# Designing a nanobody against adenosylcobinamide kinase

The target is adenosylcobinamide kinase from Bacillaceae, possibly a single domain of it: MNIRERIVVFEGLEAAIRRIPDVAHWKRMFRIWHEWEQQGAGRTVVWIGSDITQGIVPVEKEERLWRDVTGWCYQQLAQLCDRVDRVWCGLAERMK

The starting binder is a 112-residue nanobody: EVQLVESGGGLVQAGGSLRLSCVASGISLSRSINAWYRQPPGNERDWVATIRRDSSSSADSVKGRFTVSRDNAKNTLYLQMNSLEPEDTATYYCWDSNADIWGQGTLVTVSS

Computed backbone of the complex, before any changes:
């Protein structure tokens, strides 16, 4: 049997959450891909999202809700992940 | 014990209005993200609206007709539903982020 490494990368997570501010949807998606990762040797799922939870609180209500929902989703995802990095100015800091 | 209890469902004519309530006990909603979902007969659970503090967003299918709100003093989440259509017939559930729990649901039936 020929087993090969599989890496799946999801970019722009904060933008996807903005389009679908459905927290149950995201929690389910995180679980599904976590389970996929666990079911096979050499599987890795990478989630990439901007850190929109930092800085000045937005004036617009919709922007504040997006920030809060994204932050909650990031917390749920971080609980499942083996590794979490924060990248700033091209420098990575391992958070987990 | 942590619970969410939905109420206010019932039978209503198309074009009518209903207000659903979700009373929380054992937790405070004041800092939670809360949401309403609905499950039409024979279908999957659909997102309806999300709220935290004074900010909210709703699904396109209900935008302009449904309004989510929260009364922190009463620890109660609300869904005001106006201009109801038969397609709004569903069991409505509330959800809380901190406890990650659902209520038992309240049935809304909209007749033509």
């Amino acid at each position: 049997m020929n087993i090969r490494e599989r890496i799946v990368v999801f970019e722009g997570l904060e933008a996807a959450i903005r389009r679908i501010p459905d927290v149950a949807h995201w929690k389910r998606m995180f679980r599904i891909w976590h389970e996929w990762e666990q079911q096979g040797a050499g599987r890795t799922v990478v989630w990439i999202g901007s850190d929109i939870t930092q800085g000045i609180v937005p004036v617009e209500k919709e922007e504040r809700l997006w920030r809060d929902v994204t932050g909650w989703c990031y917390q749920q995802l971080a609980q499942l992940c083996d590794r979490v990095d924060r990248v700033w100015c091209g420098l990575a800091e391992r958070m987990k | 014990e942590v619970q969410l209890v939905e109420s206010g469902g019932g039978l209503v004519q198309a074009g009518g209005s209903l207000r659903l309530s979700c009373v929380a006990s054992g937790i405070s909603l004041s800092r939670s993200i809360n949401a309403w979902y609905r499950q039409p007969p024979g279908n999957e659970r659909d997102w309806v609206a999300t709220i935290r503090r004074d900010s909210s967003s709703s699904a396109d299918s209900v935008k302009g007709r449904f309004t989510v709100s929260r009364d922190n003093a009463k620890n109660t989440l609300y869904l005001q539903m106006n201009s109801l259509e038969p397609e709004d017939t569903a069991t409505y559930y509330c959800w809380d982020s901190n406890a990650d729990i659902w209520g038992q649901g309240t049935l809304v039936t909209v007749s033509s």

Residues are numbered sequentially along each chain, rather than by an antibody scheme. The site spans two target segments. One contains loop residues P21 and D22 and helical residues V23, A24 and K27. The other is a helical stretch presenting K61, R64, L65, D68, V69 and W72. The nanobody's framework residues Y37, W47 and W102 meet the first segment, CDR2 lies mainly along the second, and CDR1 and CDR3 converge on target W72.

All structures and effects on binding described here come from computation, not experiment. Each trial alters the nanobody and is compared with the parent sequence, the best design up to that point.

## CDR2 and target D68

Trial 1 introduces R52S/R53K/S57A, and predicted binding is improved. Binder R52 originally forms a salt bridge with target D68. Now S52 hydrogen-bonds to that carboxylate, while K53 supplies a salt bridge from a position that had no steady contact. Binder A57, like the serine before it, only grazes target P21 and L65. Giving D68 both a short hydrogen-bond donor and a positive neighbor may help, although no substitution is tested alone. All three enter the parent sequence.

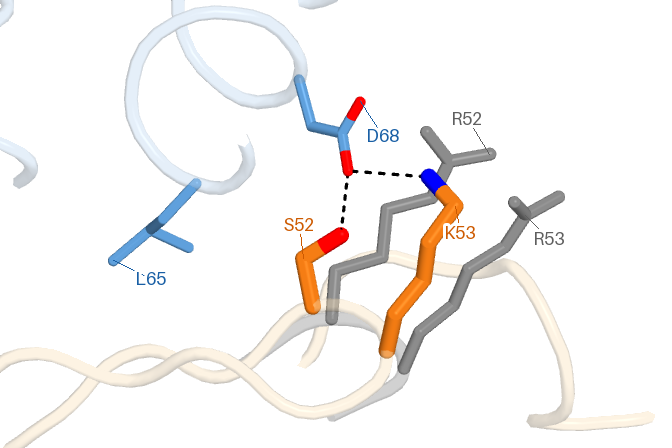
R52S and R53K beside target L65 and D68, with old side chains in gray, new ones in orange and target residues in blue. These views use one predicted model apiece and draw its polar contacts as dashes; the text counts only contacts that most of the models share.

## The CDR1 and CDR3 loops

In trial 2, S30K leaves predicted binding unchanged. Neither serine nor lysine at this CDR1 position makes steady contact with the target, so the added charge has no evident partner. The parent sequence stays as it is.

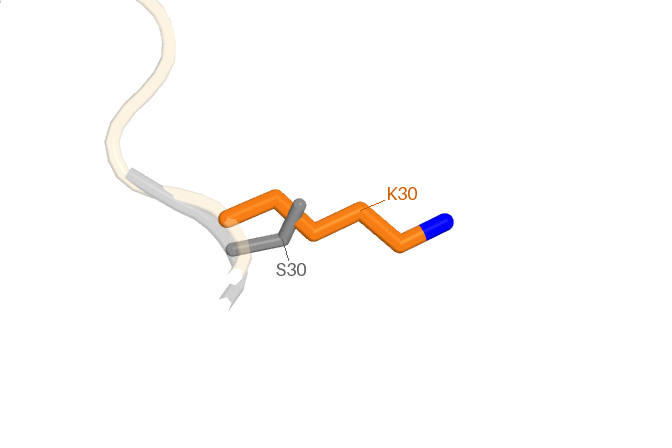
S30K, with no target residue close enough to be drawn.

Trial 3 tests the neighboring R31N, which also has no appreciable predicted effect and is not kept. The binder's arginine has no lasting hold on the target, and the asparagine finds none.

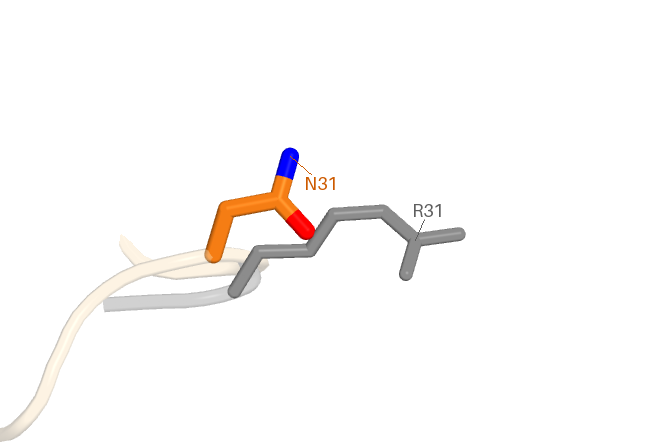
R31N, with no target residue near enough to appear.

S97F, in CDR3, is predicted to bind about as tightly as the parent sequence in trial 4. Binder S97 rests against target W72 and hydrogen-bonds to it through the backbone. Phenylalanine spreads across target V23, K27 and W72, and the backbone bond moves to K27. Other contacts form, but binder Y37 and T50 lose hydrogen bonds to the target backbone. Gains and losses may cancel, and serine remains.

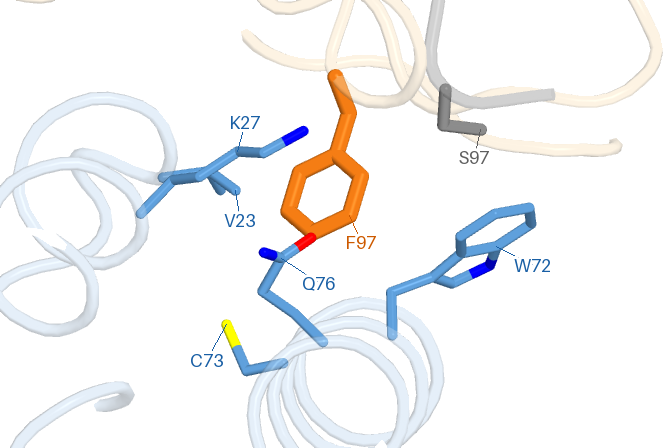
S97F among target V23, K27, W72, C73 and Q76.

## The CDR2 turn and surrounding positions

Trial 5 combines S55Y/D100L and is predicted to destabilize the complex greatly. Binder Y55 keeps the serine's packing against target K61 and L65, but exchanges a hydrogen bond to the K61 backbone for contacts with R64. In CDR3, L100 touches target K27 and W72 but cannot reproduce the aspartate's salt bridge to K27. The bridge from binder D54 to target R64 also disappears. Bulk in the turn or lost charge pairing could be responsible, and both substitutions are discarded.

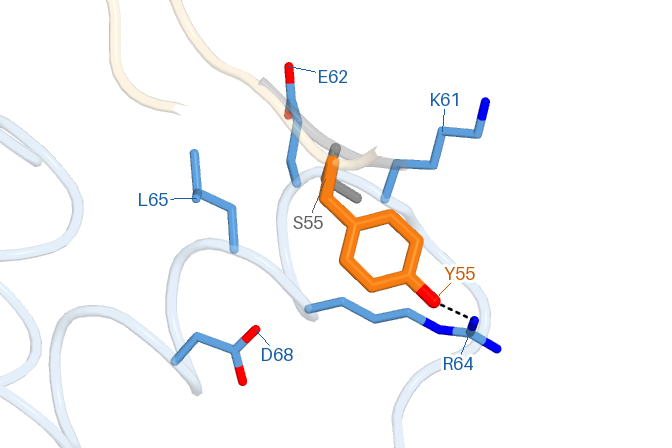
S55Y beside target K61, E62, R64, L65 and D68.

With D54K/S97I, trial 6, predicted binding is reduced. Binder D54 packs against target K61 and pairs with R64, whereas K54 gives up both and lies against D68. Binder I97 reaches target V23 as well as W72, with surrounding shifts much like those around F97. Since those were tolerated, suspicion falls on a long, positive side chain near target R64, but the pair is not separated. Neither is retained.

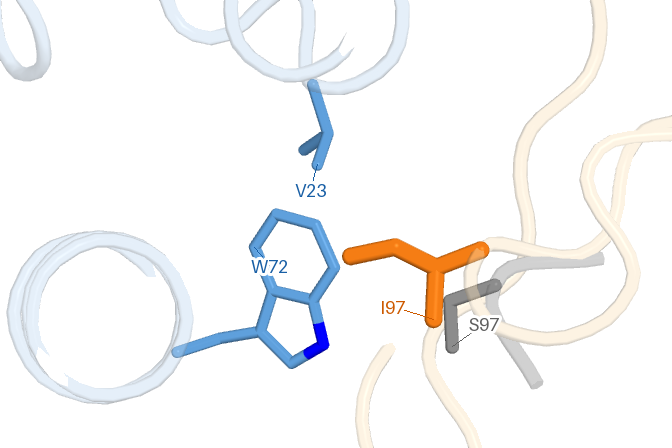
S97I near target V23 and W72, with the old binder laid onto the new pose.

The single substitution S55G in trial 7 is predicted to boost binding. Glycine loses the serine's hydrogen bond to the target K61 backbone and only brushes the helix. Around it, binder T50 gains packing against target L65, and I33 against V23, while D54 trades its salt bridge for a backbone hydrogen bond to target R64. Glycine can adopt backbone angles unfavorable to other residues, so it may let the turn settle more comfortably. G55 joins the parent sequence.

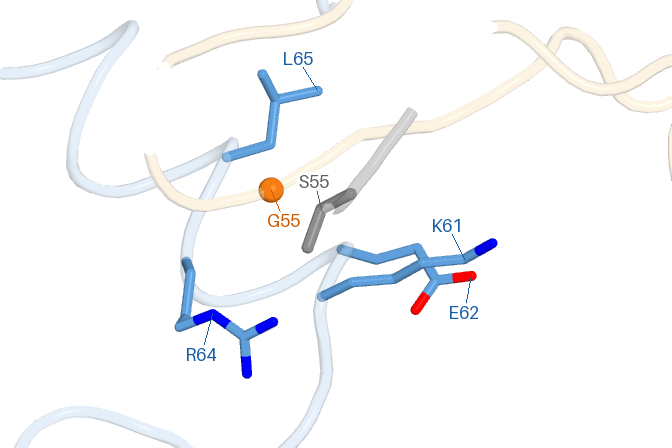
S55G next to target K61, E62, R64 and L65.

Trial 8 makes R31N/N34M/S58L, with no clear change in predicted binding. None of these CDR1 and CDR2 positions holds a steady target contact before or after, so the new hydrophobic side chains appear to add nothing to the interface. The set is dropped.

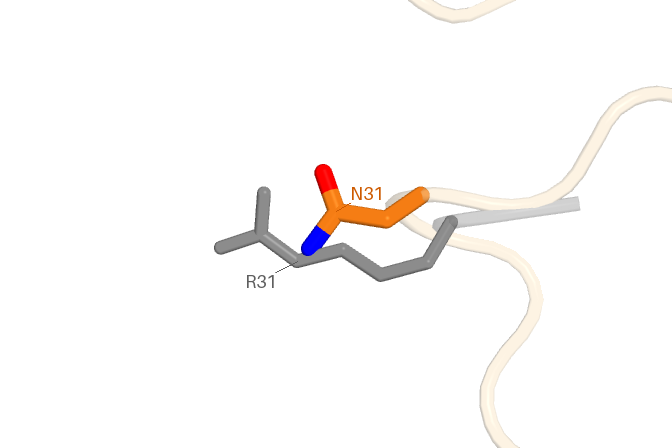
R31N, too far from the target for any of its residues to be drawn.

D54W, in trial 9, is predicted to diminish binding sharply. Binder D54 packs against target R64 and D68, although its negative charge lies close to that of D68. Tryptophan removes this likely repulsion and keeps the backbone bond and packing with R64, but loses contact with D68. The large ring probably fits poorly here, though the contacts alone do not explain the size of the loss. Aspartate stays.

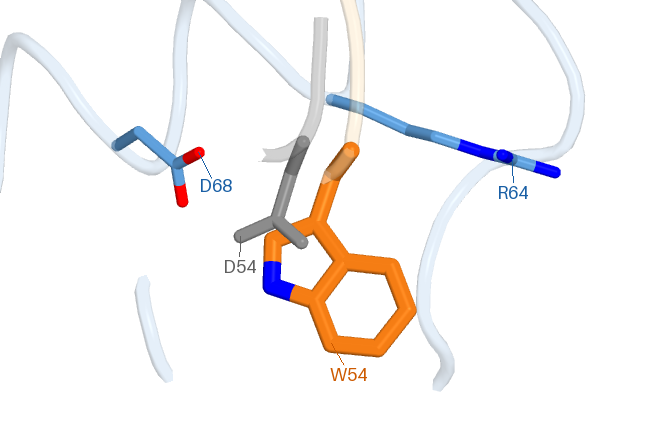
D54W beside target R64 and D68.

Trial 10 introduces S52F/A57F, which is predicted to destabilize the complex severely and is rejected. No reliable pose emerges, so the new contacts are unknown. Phenylalanine cannot make binder S52's side-chain hydrogen bond to target D68, and it is far larger than A57, which sits at the edge of target E62 and L65. Crowding is a plausible but uncertain explanation.

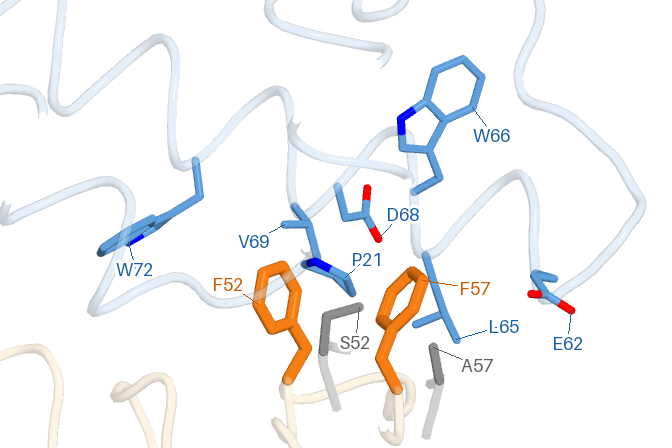
S52F and A57F with target P21, E62, L65, W66, D68, V69 and W72.

## The helical face from K61 to W72

The K53R/S97R variant of trial 11 is predicted to bind much more weakly. In the current parent sequence, binder K53 only skims target D68, and R53 makes no steady contact. Binder R97 adds target V23 to the serine's contact with W72, but I33 loses its packing against target V69 and W72, and Y37 its packing against A24. A long, charged side chain may disturb this hydrophobic patch, although its effect is not isolated. Both substitutions are set aside.

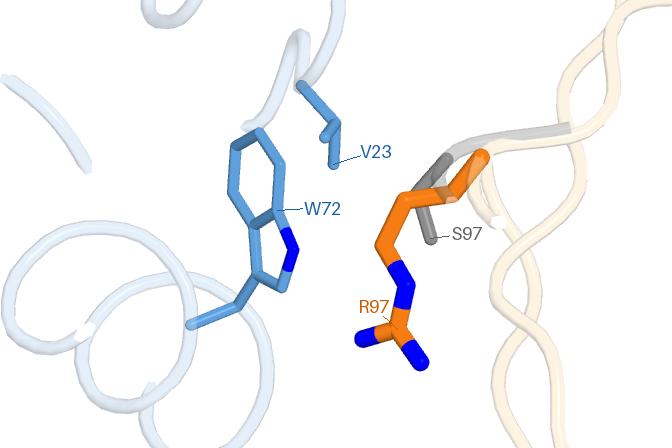
S97R near target V23 and W72.

Trial 12 pairs D54T/S97A and is predicted to stabilize the complex. Binder T54 preserves the aspartate's backbone bond to target R64 and its packing, removes the like charge near D68, and hydrogen-bonds to D68 through both side chain and backbone. Binder A97 still packs against target W72 and gains a backbone bond to K27, while D100 loses its salt bridge to that lysine. Replacing repulsion with hydrogen bonding is a likely benefit, but alanine may contribute too. Both are carried forward.

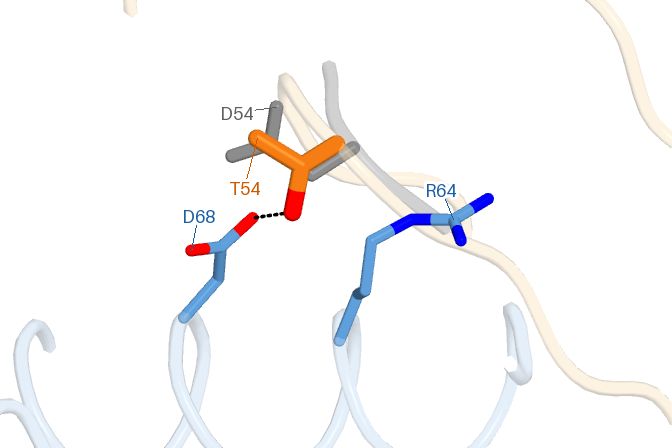
D54T beside target R64 and D68.

In trial 13, S30K/R31N has essentially no effect on predicted binding. Together, as separately, these CDR1 residues remain out of steady contact. Binder I33 regains packing with target V23, and T50 a hydrogen bond to the P21 backbone, without evident benefit. The parent sequence stands.

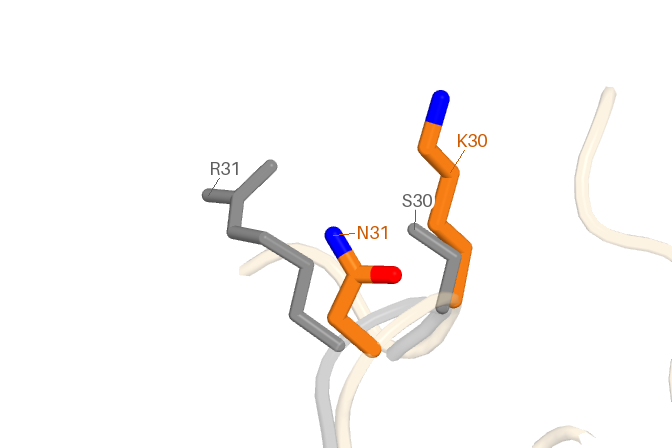
S30K and R31N, with no target residue within drawing distance.

T54N/S56Y/D100E, trial 14, is predicted to diminish binding. Binder N54 keeps a hydrogen bond to target D68 but loses threonine's additional backbone bond to it. Binder Y56 packs against target K61, replacing serine's backbone-to-backbone bond. At binder position 100, the salt bridge switches from target R31 to K27, and neighboring A97 and N98 lose their hydrogen bonds. The thinner network may explain the decline, but no single substitution can be blamed. None is adopted.

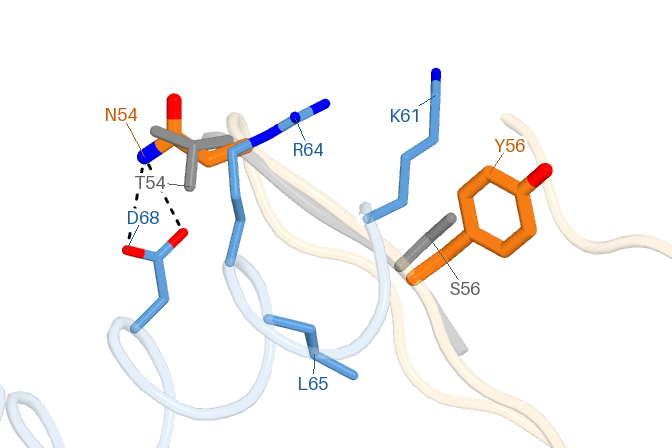
T54N and S56Y along target K61, R64, L65 and D68.

For N98P in trial 15, predicted binding is unchanged. Binder N98 hydrogen-bonds to target W72, whereas proline only lightly touches K27 and W72. That bond appears dispensable, or is offset by the same I33 and T50 contacts that return in trial 13. Asparagine is retained.

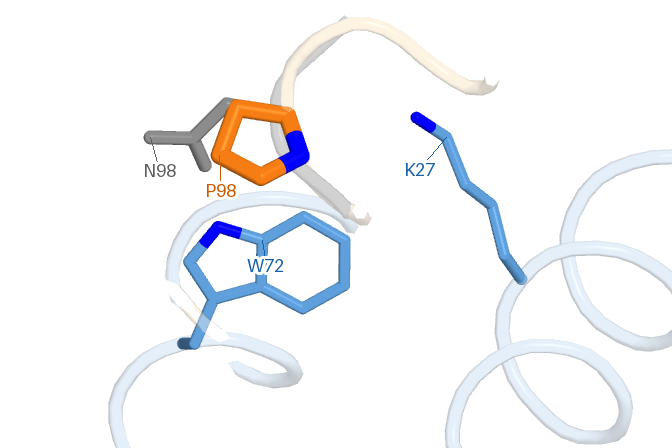
N98P near target K27 and W72.

Trial 16 tests S30K/S58D, which is predicted neither to stabilize nor to destabilize the complex. Binder K30 again finds no partner. Binder D58 comes marginally within reach of target K61, where serine had no steady contact, but forms no salt bridge despite the opposite charges. The pair is not kept.

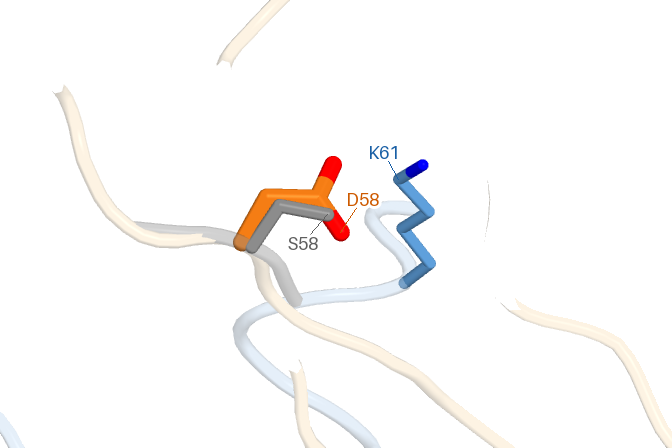
S58D near target K61.

## The assembled interface

The best design comes from trial 12 and carries R52S/R53K/D54T/S55G/S57A/S97A. It is predicted to bind far more tightly than the starting nanobody, and its interface is modelled with confidence.

Its sequence is: EVQLVESGGGLVQAGGSLRLSCVASGISLSRSINAWYRQPPGNERDWVATISKTGSASADSVKGRFTVSRDNAKNTLYLQMNSLEPEDTATYYCWDANADIWGQGTLVTVSS

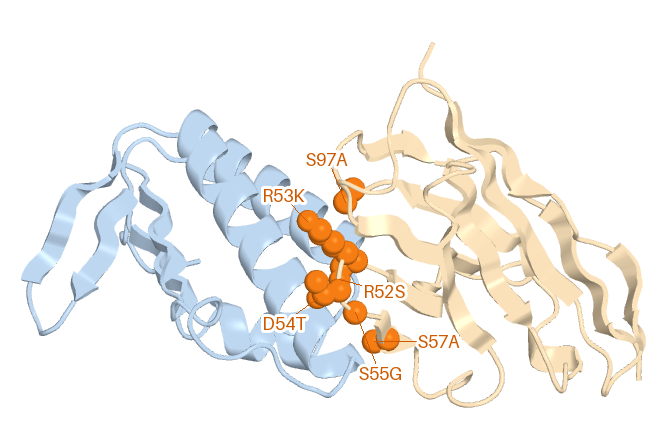
The whole final complex, with the target in pale blue, the binder in pale orange and side chains that differ from the start as orange spheres.

## What the target wants from a binder

The predictions favor a compact CDR2 along the target's K61–D68 helix. Small hydroxyl side chains at binder positions 52 and 54 hydrogen-bond to target D68, glycine suits position 55, and the S56 backbone bonds to target K61. Binder T50 covers target L65.

Hydrophobic and aromatic residues, never varied here, carry much of the remaining interface. Binder I33 packs against target V69 and W72, while Y37, W47, W95 and W102 cover target P21 through A24, with Y37 adding hydrogen bonds. In CDR3, alanine at position 97 fits against target W72, though phenylalanine is also tolerated, and acidic D100 lies by target K27 and R31.

The predictions argue against tryptophan at binder position 54. Less certainly, because they were tested only in combination, they disfavor aromatic residues at 52 and 55–57, lysine at 54, arginine at 97 and leucine at 100. The substitutions tried at binder positions 30, 31, 34, 58 and 98 offer no predicted gain.